# Nanobody variants against a DUF2203 domain-containing protein

Target, a DUF2203 domain-containing protein: MAWRFRKHYTLAEARALLPQLRLWLGQLQRLRRDLASYEQSTEPHLIQGDDFGGGKVNQWIRNLSAFKELLEEFNQREIQIKDLDRGLVDFPAIQANREVFLCWEQHEDDITYWHDLESGFGGREKL

Starting nanobody, numbered sequentially rather than by an antibody scheme: QVQLQESGGGLVQPGGSLRLSCAASGFSIMLYDMSWVRQAPGEGREWVSDIRWQNGGTFYADSVKGRFTIARDNVKNTLYLLMDSLKSDDTAVYYCARRDDYSGRGSIRGLAHWGQGTQVTVSS

Backbone model:
């Protein structure tokens, strides 16, 4: 039977990534706010006359590029961002010859929960 | 202010095709899961399709799988539903919506910020 994911984590492998994930999730959260703020700030009445050759557009392009690059780090590792605001992520793993998710929110000290691929955060169980 | 505006509906013969558009403002669609939902006359709302923000993954109700395609253009901030091989059963008002609660994927649960809808009528 073919697996849904190509990468599967042991608990130790997933835990080793948490320091890096905390940094990446913080950056993604900031960049999403900045990208959303640009969309709102482009109303004609709120645009400042400080555009010296497209400075706001250039910053938006740089933010978008940085956001996409960080997402690629998660995509390459098959780490599923289930809720970016909460910093909720799932790691594909194998338990009892079945694909599951190891489940972690960024405010939690460590990975201590898992759930089936279909059940989500509300169905997670302690390891 | 989050706003969604659907367009592209109309009258089409069975077997025909339509492309629905949903223009988003007040937020970037690349940052949220987005959905299409439909409501046939006299019936409840039926989830049709999701597109996942992180990787662009797409999901479809069984009734439309293979015939409908959800897509997005992050530059134009527009969500699309490409509908092929239309049947009379596809007649409905089609809504786009932003999904704020990921646990409701595959259903209308968790959808917030709805558009006004666009009518699709499939009739010979």

All structures and binding effects here, however plausible, are predictions rather than measurements.

## F59Y

Q: What does F59Y, which adds a hydroxyl to a ring in the binder's CDR2 loop, do?

A: Predicted affinity stays about the same. F59 only grazes target R4, and tyrosine makes no lasting contact. Binder Q54 gains a backbone hydrogen bond to target N75, without evident benefit. The starting design remains the running best.

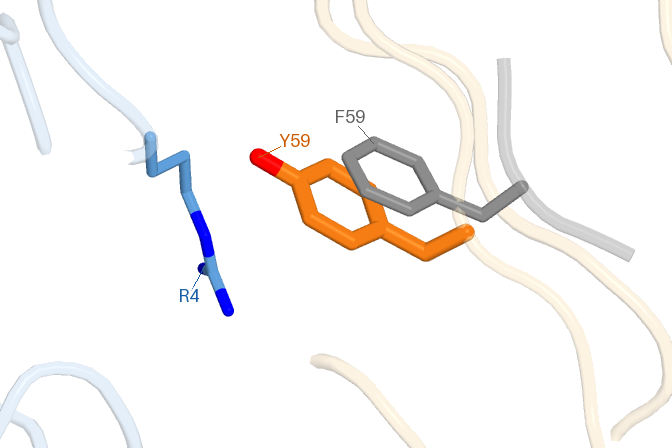
F59Y beside target R4, with the old side chain in gray, the new one in orange and the target in blue. Here and below, any dashes link polar atoms that lie close in one sampled model; only those that persist from model to model count as bonds in the text.

## Q54D

Q: How does Q54D, which swaps an amide for a shorter acid in CDR2, fare?

A: The modelled interface deteriorates. Q54 hydrogen-bonds to target N75 and the backbone of I79 and I81, and rests against I81. Aspartate has less reach and no side-chain donor, which may break this network, though the candidate cannot be placed reliably on the target. Q54 stays.

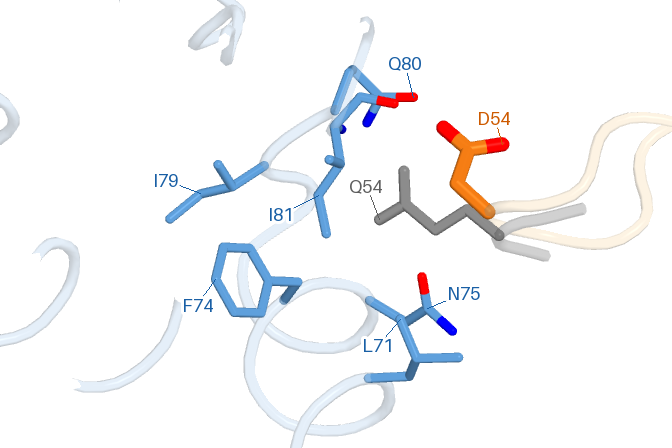
Q54D laid onto the earlier design's pose, near target N75, I79 and I81.

## R52K

Q: What happens with R52K, which keeps a positive charge in CDR2?

A: Predicted affinity decreases, and R52 is retained. Arginine donates a hydrogen bond to the backbone of target I81, whereas the lysine candidate has no trustworthy binding arrangement. Positive charge alone seems insufficient here.

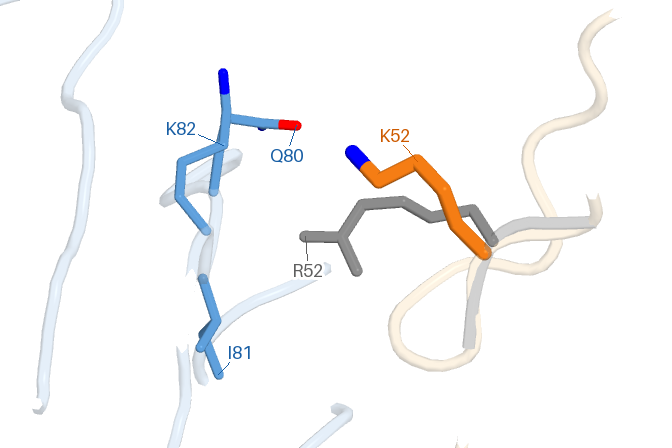
R52K with target Q80, I81 and K82.

## F27V

Q: What comes of F27V, which trades a CDR1 ring for a small branched side chain?

A: The modelled interface improves, making this the running best. F27 has no stable contact, and valine merely brushes target E39. Nearby, however, binder M30 now packs against target K68, and binder Y32 against target R32. The smaller residue may let the loop settle against the target's helices.

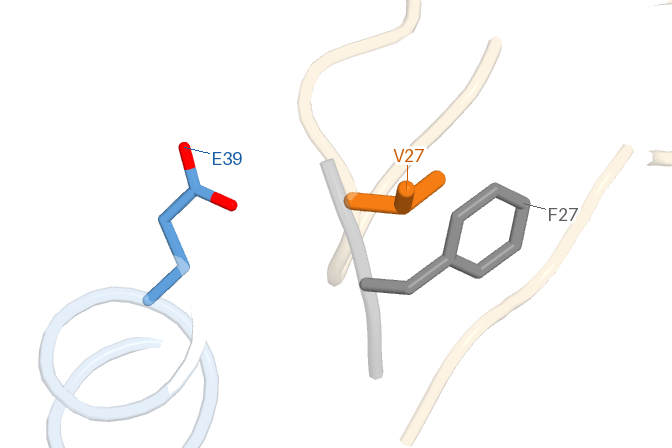
F27V near target E39.

## G26R

Q: How does CDR1 respond to G26R, which puts a long, positive side chain in place of glycine?

A: Predicted affinity increases. Glycine scarcely reaches target E43, while arginine lies against Q40 and E43 and forms a salt bridge with the latter. Its length and charge appear to suit this acidic patch. G26R is carried forward.

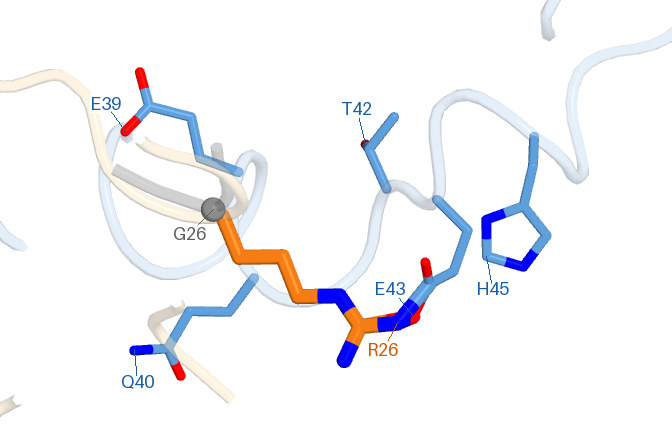
G26R with target E39, Q40 and E43.

## Y102D

Q: What follows from Y102D, which replaces a CDR3 aromatic with a small acid?

A: The modelled interface deteriorates. Tyrosine packs against target K82, but aspartate only skims K82 and D83, and binder Q54 loses a contact with target L71. A broad ring probably suits the lysine's hydrocarbon stem better than a short acid does. The running best keeps Y102.

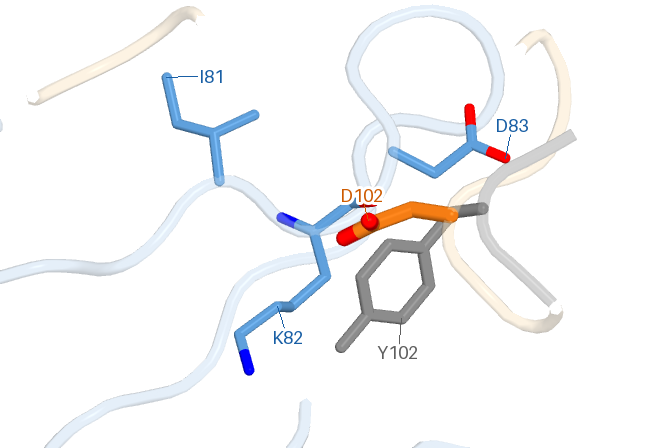
Y102D beside target I81, K82 and D83.

## R52I

Q: What is the effect of R52I, which puts a branched hydrophobic residue in CDR2?

A: Predicted affinity decreases sharply, so the change is dropped. The hydrogen bond to the backbone of target I81 disappears, and isoleucine makes no steady contact instead. That loss may contribute, as may an awkward fit for a side chain that branches close to the backbone.

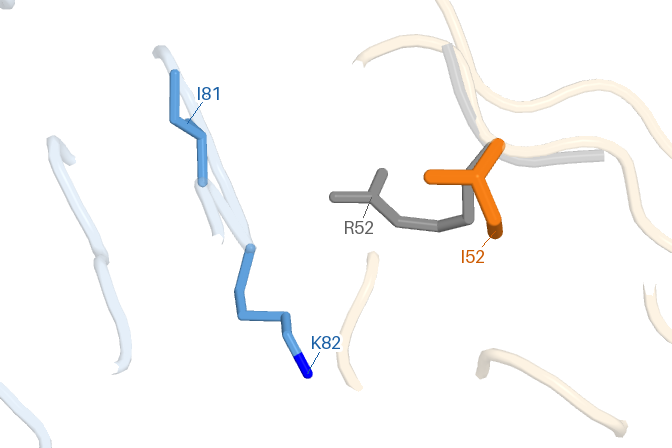
R52I with target I81 and K82.

## W53F+G57E

Q: How does W53F+G57E, which gives CDR2 a smaller ring and a new acid, compare?

A: The modelled interface improves greatly, and both changes join the running best. F53 keeps tryptophan's contacts with target F67, L71 and L84, though not I81. Where glycine had no lasting contact, E57 forms a salt bridge with target R4.

Elsewhere, binder D101 gains a salt bridge with target R86, and binder Y102 a backbone-to-backbone hydrogen bond with target K82, while binder Q54 loses its contact with target L71. Phenylalanine plausibly suits the hydrophobic patch and glutamate the positive charge, but neither change can be credited alone.

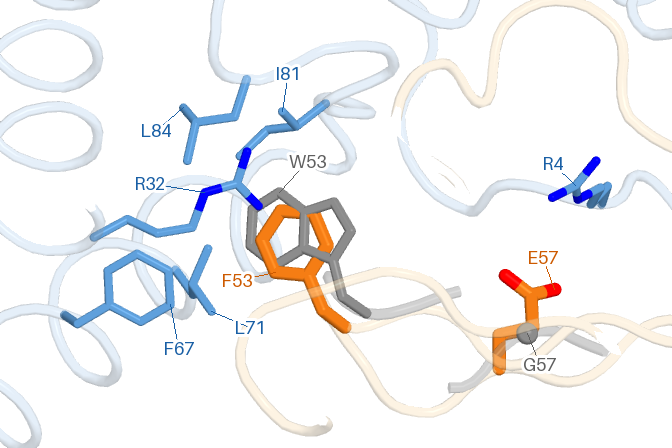
W53F+G57E with target R4, F67, L71, I81 and L84.

## D101S

Q: What does D101S, which turns a CDR3 acid into a small neutral residue, bring?

A: An increase in predicted affinity, so the change is kept. D101 pairs with target R86 but also sits near the negative D83; serine touches both only lightly. Binder Y102 trades its backbone bond with target K82 for one with D83, against which it also packs. Binder F53 gains contact with target I81, and binder R105 no longer lies close to the like-charged target R4. Relief of repulsion and better packing may outweigh the lost salt bridge.

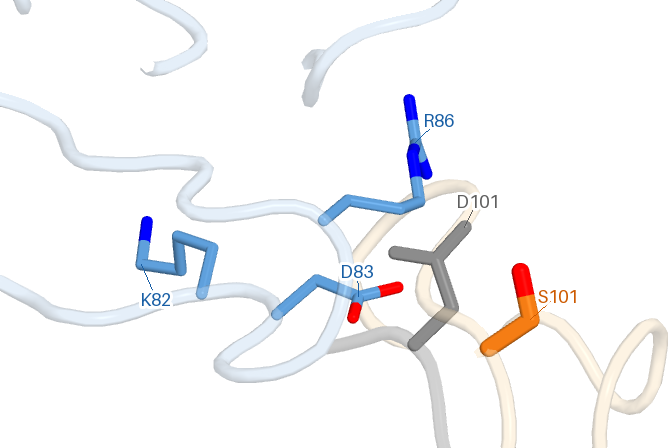
D101S near target K82, D83 and R86.

## Y32W

Q: How does Y32W, which enlarges a CDR1 ring, turn out?

A: The modelled interface is about as good as before. Either ring lies against target R32, so the extra area seems to add little. Binder R26 recovers its packing and salt bridge with target E43, which the running best lacks at this point, but there is no net gain. Y32 stays.

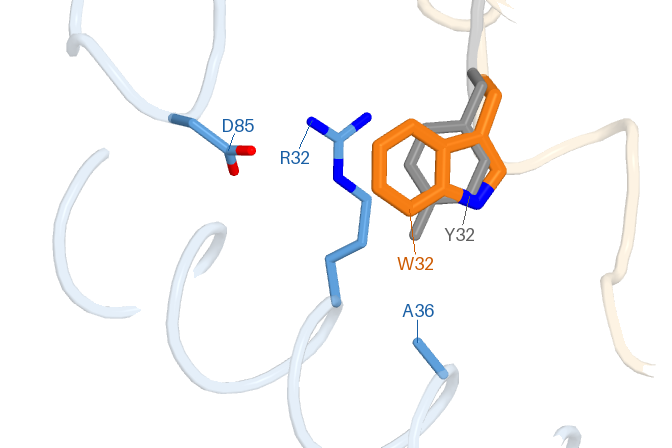
Binder change Y32W with target R32, A36 and D85.

## V27D

Q: What happens when V27D brings a negative charge into CDR1?

A: Predicted affinity hardly moves, and V27 remains. Valine just brushes target E39; aspartate hydrogen-bonds to target Q40 but puts a like charge near E39. Binder R26 also loses its bond to the backbone of target Q40. The gains and costs may cancel.

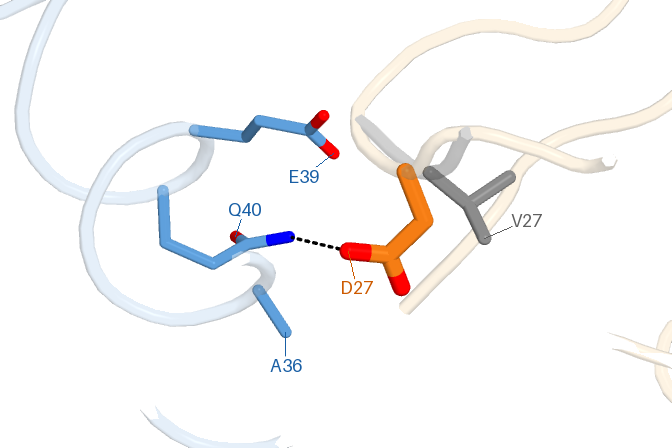
V27D beside target A36, E39 and Q40.

## R52L

Q: How does R52L, which places leucine in CDR2, fare?

A: Predicted affinity is roughly unchanged, so the running best keeps R52. Leucine loses the bond to the backbone of target I81 and has no steady contact, while binder R26 regains its packing and salt bridge with target E43.

The I81 bond therefore appears dispensable in this design. The contacts do not explain why leucine is tolerated when lysine and isoleucine are not; side-chain shape or the changes adopted in between could matter.

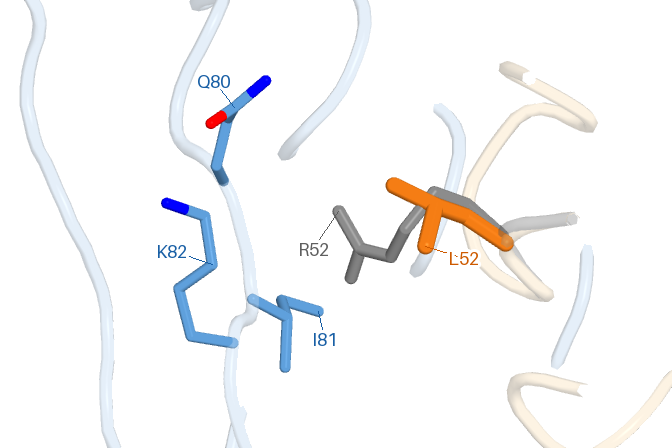
R52L with target Q80, I81 and K82.

## Q54F

Q: What results from Q54F, which replaces the CDR2 amide with an aromatic ring?

A: The modelled interface deteriorates. Phenylalanine packs against target L71, N75, Q80 and I81 and keeps the backbone bond to N75, but cannot make glutamine's side-chain hydrogen bonds. Binder R52 gains contact with target K82, while binder F53 loses target I81. Together with Q54D, this suggests that the amide's bonds matter more than added bulk. Q54 is retained.

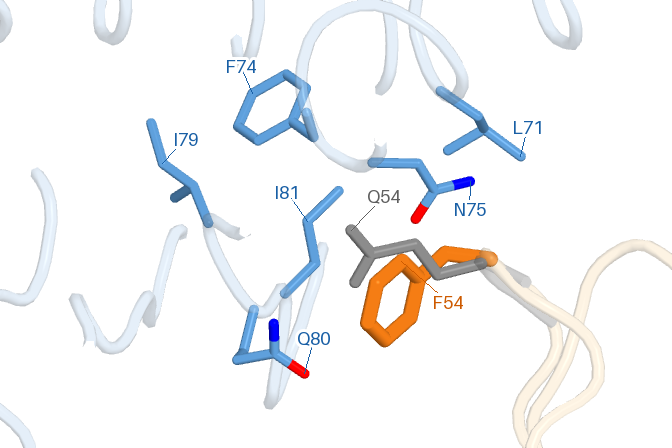
Q54F among target L71, N75, I79, Q80 and I81.

## S28T

Q: What is the effect of S28T, which adds a methyl group in CDR1?

A: Predicted affinity holds about level. Serine and threonine both hydrogen-bond to target E39 through backbone and side chain, so the shared hydroxyl seems sufficient. Binder R26 gains a backbone bond to target Q40, and binder M30 loses contact with target L64. The change is not adopted.

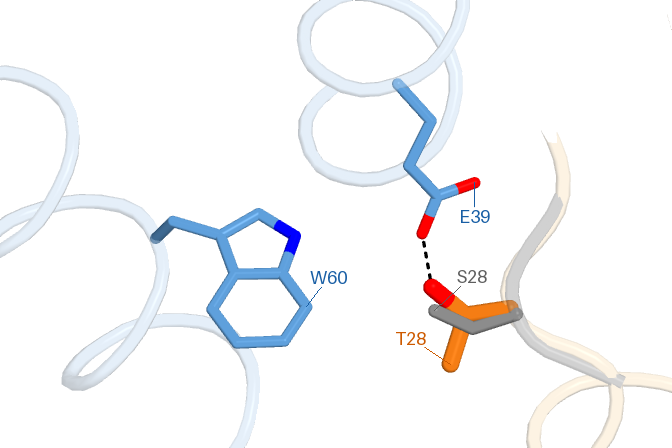
S28T with target E39 and W60.

## Y102E

Q: How does Y102E, which puts an acid longer than aspartate in CDR3, compare?

A: Predicted affinity decreases, and Y102 stays. Glutamate still lies against target K82, but loses tyrosine's packing with D83 and its backbone bonds to D83 and R86. Binder R52 gains a hydrogen bond to target Q80, while binder F53 loses target I81. Both acids tried here may suffer from the missing ring and from repulsion by target D83.

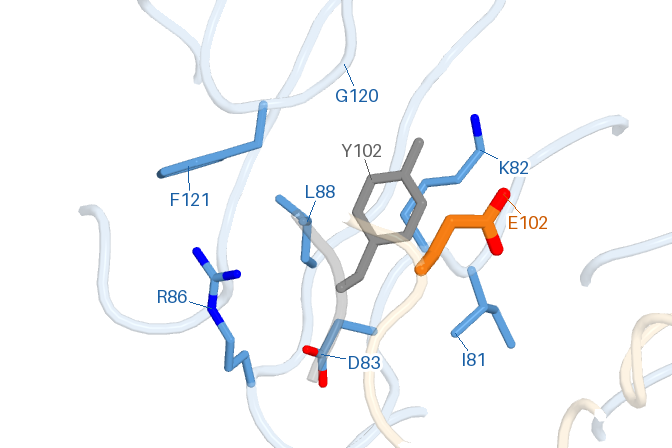
Y102E near target I81, K82, D83 and R86.

## The final design

The best design overall is the D101S candidate, carrying G26R+F27V+W53F+G57E+D101S. Its interface is modelled with confidence and improves greatly on that of the start.

Final sequence: QVQLQESGGGLVQPGGSLRLSCAASRVSIMLYDMSWVRQAPGEGREWVSDIRFQNGETFYADSVKGRFTIARDNVKNTLYLLMDSLKSDDTAVYYCARRDSYSGRGSIRGLAHWGQGTQVTVSS

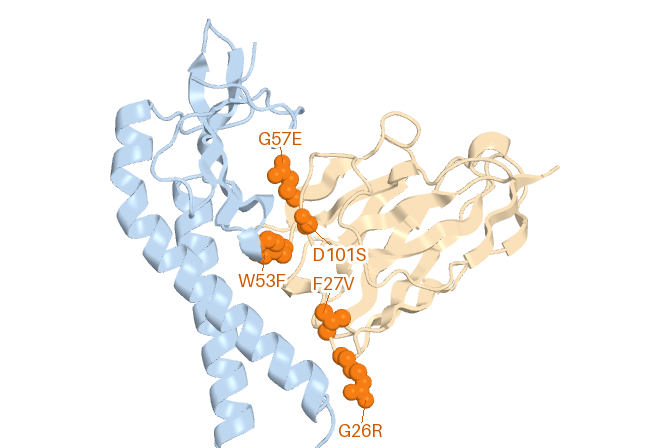
The final complex, with the target in pale blue, the binder in pale orange and side chains that differ from the start as orange spheres.

## What this target wants from a binder

In CDR2, the predictions favor an aromatic at position 53 against target F67, L71, I81 and L84, and glutamine at 54 to bond with target N75 and the nearby backbone. They favor F53 together with E57, an acid facing target R4. Arginine is the best-supported choice at 52, although leucine is tolerated in the final design.

In CDR1, they favor arginine at 26 near target Q40 and E43, a residue smaller than phenylalanine at 27, and serine or threonine at 28 for target E39. Binder M30, L31 and Y32 supply packing against the helices. In CDR3, they favor a small neutral residue at 101 and tyrosine at 102 against target K82 and D83.

The predictions argue against acids at binder positions 101 and 102, aspartate or phenylalanine at 54, and lysine or isoleucine at 52.